The target is a GNAT family acetyltransferase from Lactobacillales.

Target sequence: MLGGKPLQIITKINYPISIQQFLKLYKTANFVQGKWHDDPTRLQAMLDNTQLTVSLWDGPSLIGLARCLTDFEYTCYLSEIVVHPDYRGRHLGERLIHQIRAYLGNRVSLILRADHSAIGFYSKIGLTRVNNLFRIHREA

Starting antibody Fv, numbered sequentially along each chain: VH: QVQLVQSGAEVKKPGASVKVSCKAFGYTFTRYFIHWVRQAPGQGLEWVGWIVADTGLTNYAQKFQGRVTMTRDTSISTAYMELSRLRSDDTAVYYCARSSPRRQALDIWGQGTMVTVSS VL: DIQMTQSPSSVSASVGDRVTIACRASESIKNKLNWYQQRPGKAPQLLIYAASNLQSGVPSRFSGSGSGTDFTLTINSLQPEDFATYYCQQNYSSTLTFGGGTKLEIK

Co-folded model of the target and the binder:
């Protein structure tokens, strides 16, 4: 409950999101690590090449976003899941994941790389931890 | 071979509800969405909403929010649309149509169900 | 909601003519636009998806073009079976919207 009134948080699927809204949310959530936030051409390319978003809105304000790369048939990679700090502790991260799974159905695997501090959250909501991920770090 | 077959025409009084069915043949029902689209006599197409056949997740046009309920029964490959508190301007042909999650293009349509609301 | 405006609302043409139908979106929808044909008394049929891709079984005299906000459907060498109403529809948002339709009549 924010400001003493019931929260009315609206979930939208594939709702258009501007670069400004995207960056504002990610900066506010302290999610922007590294230098990609300073390249609007790159940010626009990221949004343009996204197949599925689930977003959370408090009136006109974007307060949560899950950005997914998927073929809609087999695999979905959850590239980022972000909730505005003032809205945390309200099961909104779980809502975002539930909406992704409900949209894609049971034939599509959901895959993500968890921040270390979030491993407990993903385990609690039923994701299986795996130990066979391989990565080449991007240098830019 | 791939088709959607809808229930028959309905005549209703204002204030009543109507439930239209849409049975899928010749394809895997749970791999697709089912949309409902209506067309008043002499008018254009109006999207009512969609349901994910696999999971039952729905999305309704704002105009119908609170009056429409979409459901499905995967055991018989059938989708339903129920519209409540009917009024005369709900008189229309109601179509179901399918889409894939990727394209969201309505590639197979039912034959339509005429719903007439009159006193 | 994203509003779709079609023009003209009706057009008269002869067999063999080239016809162009316009559709405008209230905001950019990239290439997320579909076209449908509806013959009198029949359900609509998908003609074109993603602005320019012909649905399987659709004759090559149909073509679509455009991106962003302005889109066109073109029918080359009009045939008797092409006299119908044509609708555009956006799927950029998960809330789909249709244009008002363009009725193509025989002259």
């Amino acid at each position: 409950m924010l400001g003493g009134k019931p929260l009315q948080i609206i979930t939208k699927i594939n709702y258009p999101i501007s670069i400004q809204q995207f960056l504002k949310l990610y900066k506010t959530a302290n999610f922007v690590q590294g230098k990609w936030h300073d390249d609007p051409t790159r940010l626009q390319a990221m949004l343009d090449n996204t197949q599925l978003t689930v977003s959370l809105w408090d009136g006109p304000s974007l307060i949560g976003l899950a950005r997914c790369l998927t073929d809609f048939e087999y695999t979905c990679y959850l590239s980022e899941i972000v909730v505005h700090p003032d809205y945390r502790g309200r099961h909104l991260g779980e809502r975002l994941i539930h909406q992704i799974r409900a949209y894609l159905g049971n034939r599509v695997s959901l895959i993500l790389r968890a921040d270390h501090s979030a491993i407990g959250f993903y385990s609690k909501i039923g994701l299986t931890r795996v130990n066979n991920l391989f990565r080449i770090h991007r240098e830019a | 071979q791939v088709q959607l077959v809808q229930s028959g025409a309905e005549v209703k009084k204002p204030g009543a509800s109507v439930k239209v069915s849409c049975k899928a043949f010749g394809y895997t029902f749970t791999r697709y969405f089912i949309h409902w689209v209506r067309q008043a006599p002499g008018q254009g197409l109006e999207w009512v909403g969609w349901i994910v056949a696999d999971t039952g997740l729905t999305n309704y046009a704002q105009k119908f929010q609170g009056r429409v309920t979409m459901t499905r029964d995967t055991s018989i490959s059938t989708a339903y649309m129920e519209l409540s508190r009917l009024r005369s301007d709900d008189t229309a042909v109601y179509y179901c149509a399918r889409s894939s999650p990727r394209r969201q293009a309505l590639d197979i349509w039912g034959q339509g169900t005429m719903v007439t609301v009159s006193s | 909601d994203i509003q779709m405006t079609q023009s003209p609302s009706s057009v008269s043409a002869s067999v063999g003519d080239r016809v162009t139908i316009a559709c405008r979106a209230s905001e950019s929808i990239k290439n997320k636009l579909n076209w449908y044909q509806q013959r009198p008394g029949k359900a609509p049929q998908l003609l074109i998806y993603a602005a320019s891709n012909l649905q399987s079984g659709v004759p090559s005299r149909f073509s679509g073009s455009g991106s962003g906000t302005d889109f066109t459907l073109t029918i080359n060498s009009l045939q008797p079976e092409d006299f119908a109403t044509y609708y555009c529809q956006q799927n950029y948002s998960s809330t789909l919207t249709f244009g008002g339709g363009t009725k193509l009549e025989i002259k």

All structures and outcomes here are computed predictions, with nothing measured in a lab.

Trial 1 combines VH F33N with VL K30Y. VH Phe33 rests against the target's Tyr103, and VL Lys30 forms a salt bridge with the target's Asp48. Predicted affinity decreases sharply. The variant cannot be placed reliably, so its contacts are unknown. Losing the aromatic contact, the charge pair or both could be responsible.

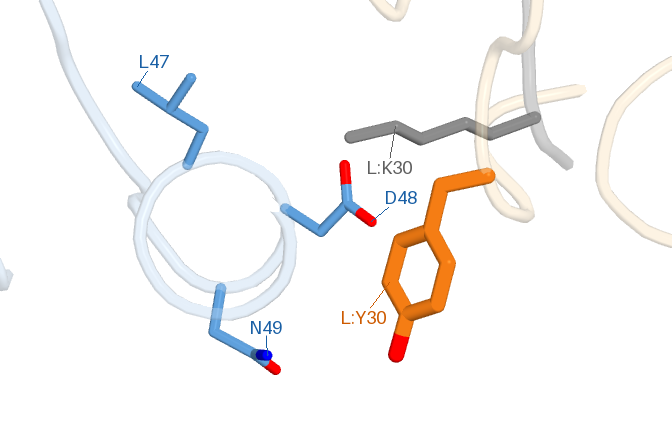
VL K30Y near Leu47, Asp48 and Asn49, with the old side chain gray, the new one orange and target residues blue. These views use one predicted model apiece and draw its polar contacts as dashes; the text goes by what most predictions agree on, which may be fewer bonds.

Trial 2 makes VH P101W, at a proline touching the target's Phe72. Predicted binding is essentially unchanged. The tryptophan reaches target Phe72, Tyr103 and Leu104 and hydrogen bonds to the Tyr103 backbone. However, VH Arg102 leaves Phe72 and VH Gln104 loses its hydrogen bond to Tyr103, so gains and losses may cancel.

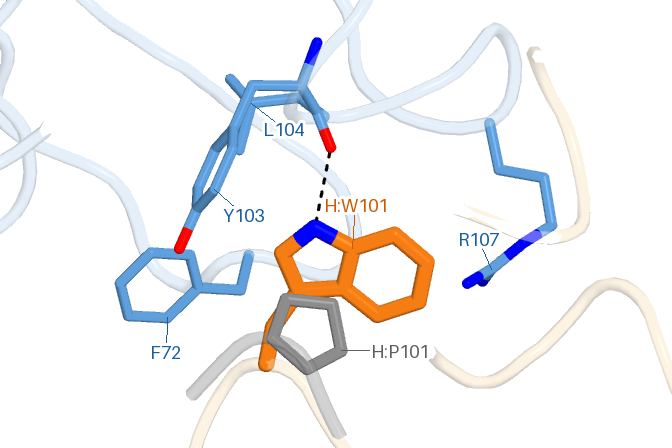
VH P101W with target Phe72, Tyr103, Leu104 and Arg107.

Trial 3 is VL S94G. This CDR-L3 serine contacts target Ile13 and hydrogen bonds to its backbone. The modelled interaction gets stronger, and this becomes the baseline. Glycine only grazes target Ile13 and Asn14, but VH Trp50 now meets Ile13 and VL Ser93 meets target Pro16. A smaller, more flexible residue may let its neighbors settle closer.

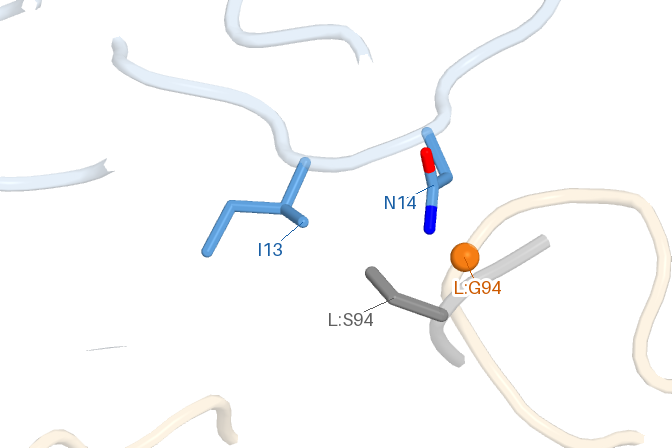
VL S94G beside target Ile13 and Asn14.

Trial 4 tests VL Q55A, at a CDR-L2 position with no lasting target contact. It scores level with the baseline. Alanine makes no contact either, which probably explains the indifference.

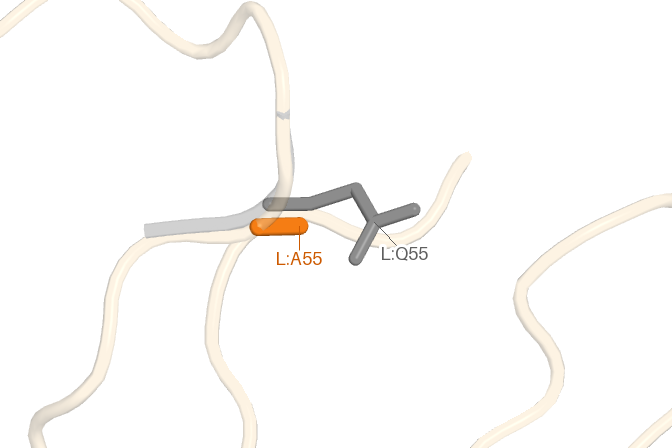
VL Q55A, with no target residue close enough to draw.

Trial 5 pairs VH T55R with VL G94S. VH Thr55 sits against target Ala102 and hydrogen bonds to its backbone, while VL Gly94 brushes target Ile13 and Asn14. The result is a far poorer predicted binder. The serine regains its old contacts. The arginine still touches Ala102, but loses the hydrogen bond and approaches target Arg101. Charge repulsion plausibly adds to the cost of undoing the glycine substitution.

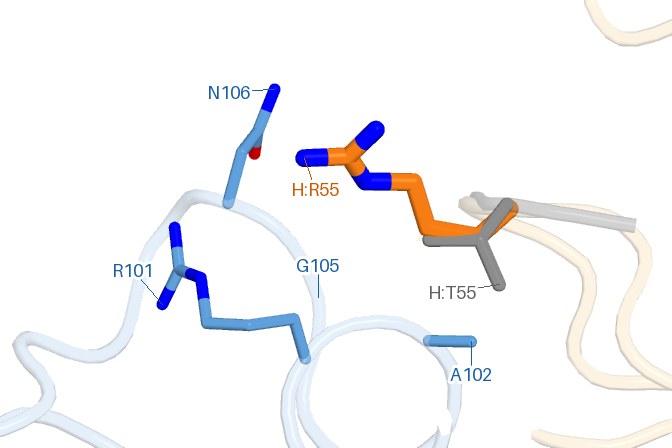
VH T55R among target Arg101, Ala102, Gly105 and Asn106.

Trial 6, VH F33V/R102W, changes residues that lie against target Tyr103 and Phe72, respectively. The pair is predicted to diminish binding greatly. Valine has no stable contact, although VH Val52 and VH Pro101 now touch Tyr103, and the tryptophan covers target Phe72 and Glu73. The missing phenyl ring is a reasonable suspect, but neither substitution is tested alone.

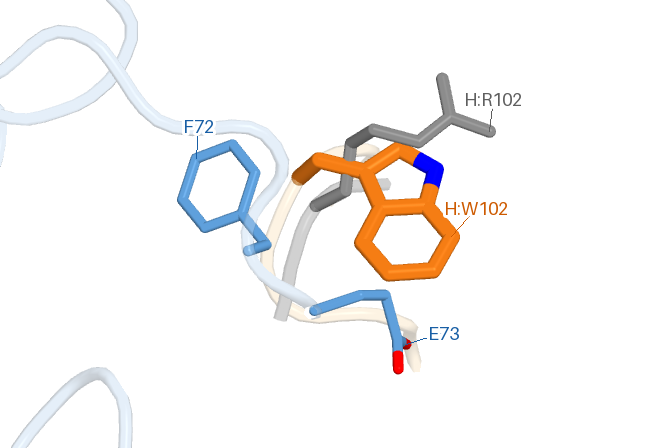
VH R102W with target Phe72 and Glu73.

Trial 7 applies VH F33D and VL K30F to the partners of target Tyr103 and Asp48. It scores far below the baseline, and no dependable binding geometry emerges. Aspartate is probably a poor substitute for a ring against tyrosine, and phenylalanine cannot form a salt bridge.

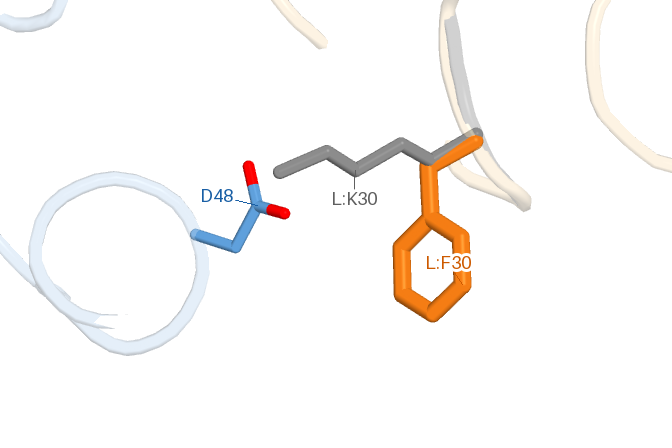
VL K30F near target Asp48, with the variant laid onto the earlier design's pose.

Trial 8 joins VH D54T and VL Y92M. The aspartate hydrogen bonds to the backbone of target Asn106, and the tyrosine leans on target Pro16. Predicted affinity decreases. Threonine only skims target Gly105, and methionine hardly reaches target Asn14 and Pro16. Either loss could matter, since carboxylates accept backbone hydrogen bonds well and aromatic rings stack well on proline.

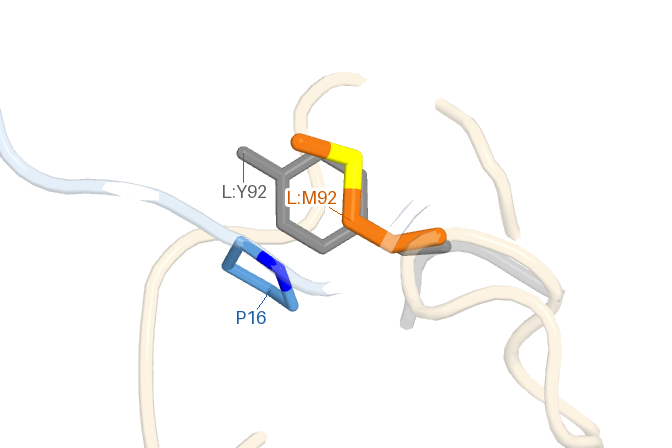
VL Y92M beside target Pro16.

Trial 9 is VH R31K/T55L. VH Arg31 forms a salt bridge with target Glu73 and lies against the like-charged target Arg107, while VH Thr55 bonds to the backbone of target Ala102. The modelled interaction gets much weaker, leaving no trustworthy pose to inspect. Leucine's lack of a hydroxyl may be the problem, though the lysine could contribute.

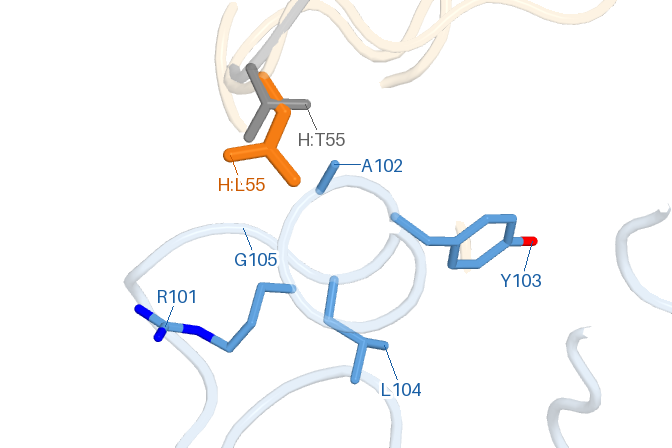
VH T55L laid onto the earlier design's pose, with target Arg101 through Gly105.

Trial 10 makes VH L106F, at a CDR-H3 residue that does not steadily touch the target. This is a poorer predicted binder. Phenylalanine also stays off the target, and contacts are even gained elsewhere, including VH Pro101 with target Phe72. The contacts do not explain the decline.

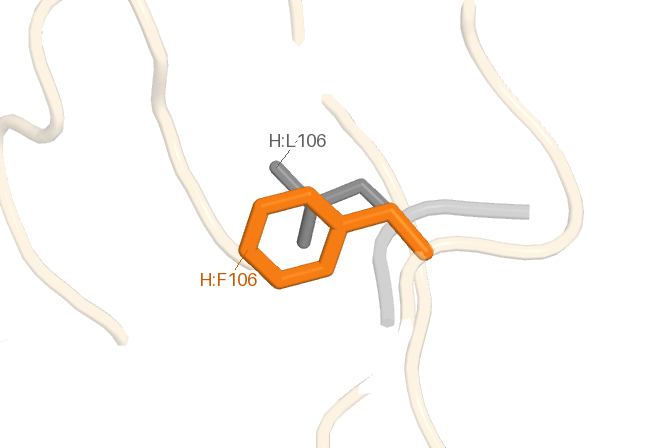
VH L106F, with no target residue within drawing range.

Trial 11 lengthens two acidic side chains with VH D54E/D107E. VH Asp54 bonds to the backbone of target Asn106, whereas VH Asp107 has no persistent partner on the target. The pair is predicted to boost binding, and both enter the baseline. VH Glu54 keeps the hydrogen bond and adds packing against target Gly105, while VH Glu107 remains out of contact. Extra reach at VH 54 is the visible explanation, but the two effects are not separated.

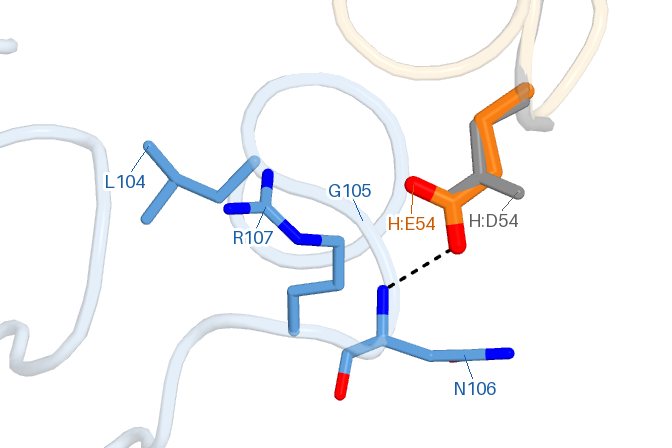
VH D54E with target Leu104, Gly105, Asn106 and Arg107.

Trial 12 introduces VL N91D/T95D, at CDR-L3 positions lacking steady target contacts. Predicted affinity increases, and both substitutions are carried forward. VL Asp91 stays off the target and VL Asp95 just grazes target Tyr15. VL Gly94 gains a backbone-to-backbone hydrogen bond with target Asn14, while VH Gln104 loses its bond to target Tyr103. The benefit may be indirect, through how the loop sits.

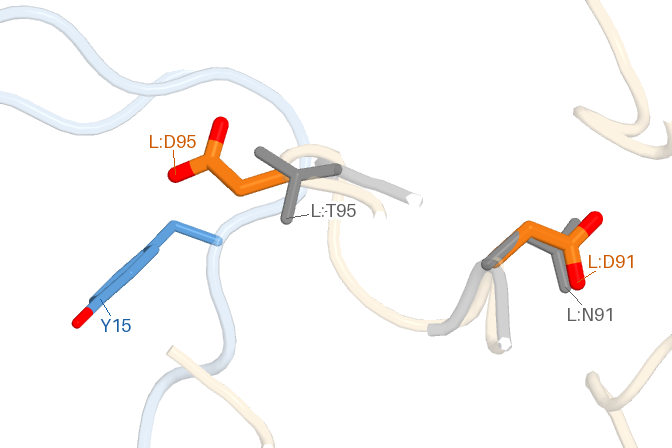
VL N91D/T95D with target Tyr15.

Trial 13 tests VH T55S/Q104M. The threonine bonds to the backbone of target Ala102, and the glutamine now only brushes target Tyr103. Predicted affinity holds steady, so the baseline stays. Serine preserves both the hydrogen bond and the packing, suggesting that the hydroxyl matters more than the methyl. Methionine settles against Tyr103 without evident benefit.

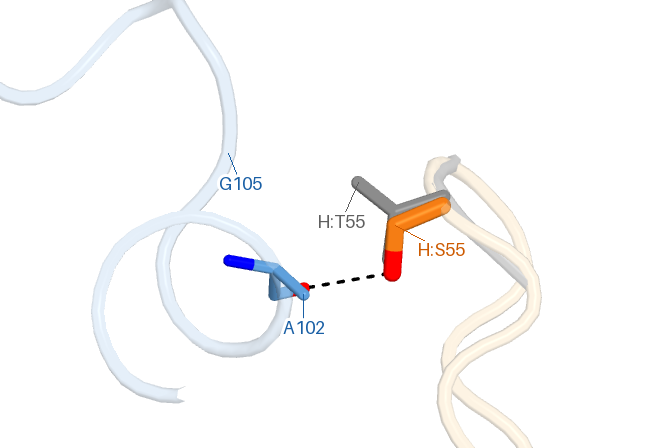
VH T55S beside target Ala102 and Gly105.

Trial 14 is VH R31Q/L57M. In this baseline VH Arg31 lies against target Arg107 without its earlier salt bridge, and VH Leu57 touches target Ile13, Ala102 and Tyr103. The variant scores about the same and is not kept. Glutamine retains the Arg107 contact without the like charge, and methionine keeps leucine's partners while adding target Gln99. Preserved packing probably explains the tolerance.

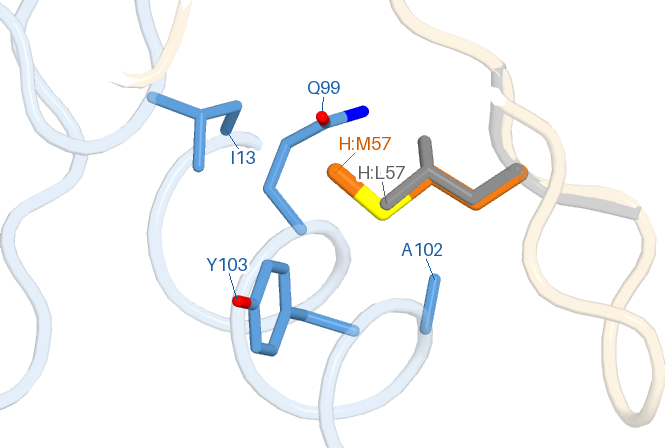
VH L57M among target Ile13, Gln99, Ala102 and Tyr103.

Trial 15 combines VH P101L with VL S93K. The proline contacts target Phe72 and hydrogen bonds through its backbone to target Tyr103, while the serine touches target Pro16. Predicted affinity decreases steeply. Leucine keeps the hydrogen bond but trades Phe72 for target Leu104. Lysine still touches Pro16, but VL Tyr92 no longer does. Since tryptophan is tolerated at VH 101 in trial 2, bulk there is an unlikely sole cause, and the lost tyrosine contact may matter.

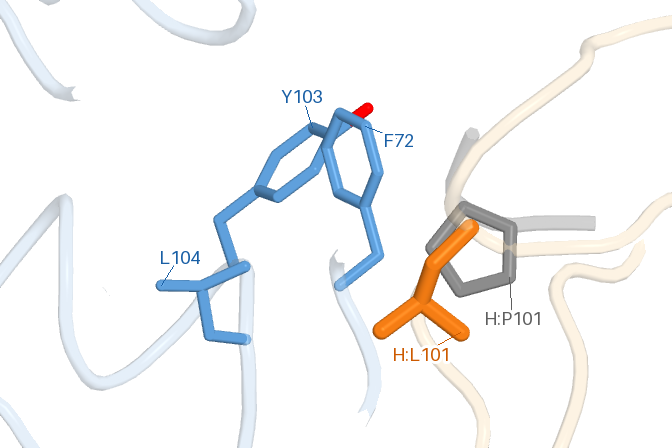
VH P101L with target Phe72, Tyr103 and Leu104.

Trial 16, VH T55I/R102W, replaces the threonine bonded to target Ala102 and the arginine resting on target Phe72. The modelled interaction gets far weaker. Isoleucine touches target Ala102 and Gly105 without the hydrogen bond, and tryptophan again spans target Phe72 and Glu73. The missing hydroxyl fits the other VH 55 variants, but VH R102W also appears in trial 6 and may share the blame.

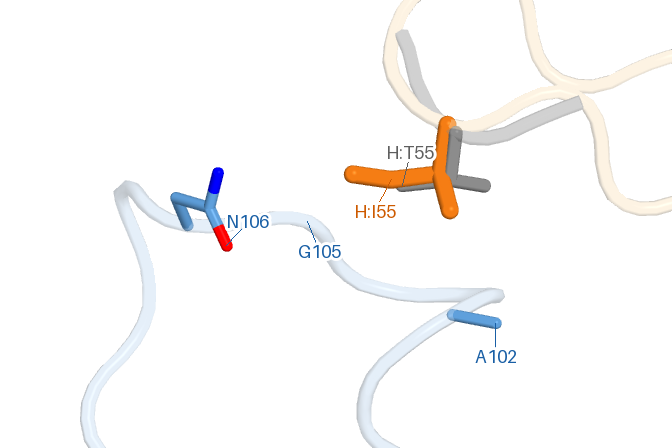
VH T55I near target Ala102, Gly105 and Asn106.

The best design is the baseline set in trial 12, carrying VH D54E/D107E and VL N91D/S94G/T95D. It is a far better predicted binder than the start, with a confidently modelled interface.

Its sequence: VH: QVQLVQSGAEVKKPGASVKVSCKAFGYTFTRYFIHWVRQAPGQGLEWVGWIVAETGLTNYAQKFQGRVTMTRDTSISTAYMELSRLRSDDTAVYYCARSSPRRQALEIWGQGTMVTVSS VL: DIQMTQSPSSVSASVGDRVTIACRASESIKNKLNWYQQRPGKAPQLLIYAASNLQSGVPSRFSGSGSGTDFTLTINSLQPEDFATYYCQQDYSGDLTFGGGTKLEIK

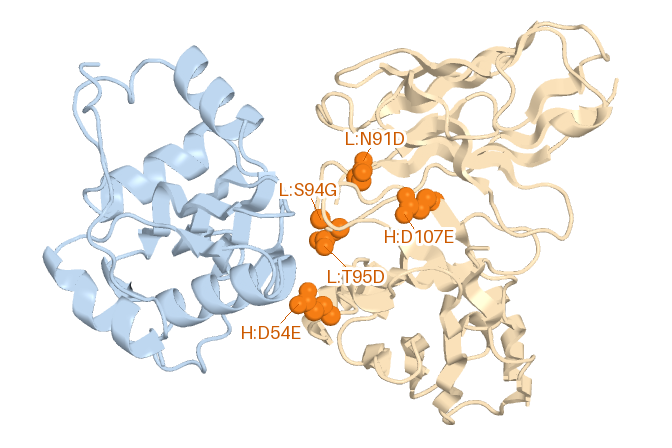
The whole final complex, with the target pale blue, the binder pale orange and side chains that differ from the start as orange spheres.

Around the target's Ala102 and Tyr103 and nearby Ile13, the predictions favor an aromatic and hydrophobic surface made of VH Phe33, VH Trp50 and leucine or methionine at VH 57. The exposed backbone at the end of that target helix appears to suit hydrogen bonding partners: threonine or serine at VH 55 for Ala102, and an acid at VH 54 for target Asn106, with glutamate favored alongside VH Glu107. VH Pro101 and VH Arg102 cover target Phe72, and either arginine or glutamine at VH 31 can lie against target Arg107.

In VL, the predictions favor glycine at 94 beside the backbone of target Asn14, the aspartate pair at 91 and 95, tyrosine at 92 and serine at 93 against target Pro16, and lysine at 30 by target Asp48.

They argue against larger side chains lacking a hydroxyl at VH 55, removing the ring at VH 33 or VL 92, aromatics at VL 30, tryptophan at VH 102, and VH P101L together with VL S93K. Those warnings all come from paired substitutions, so individual blame is uncertain. VH L106F is disfavored on its own, even without touching the target.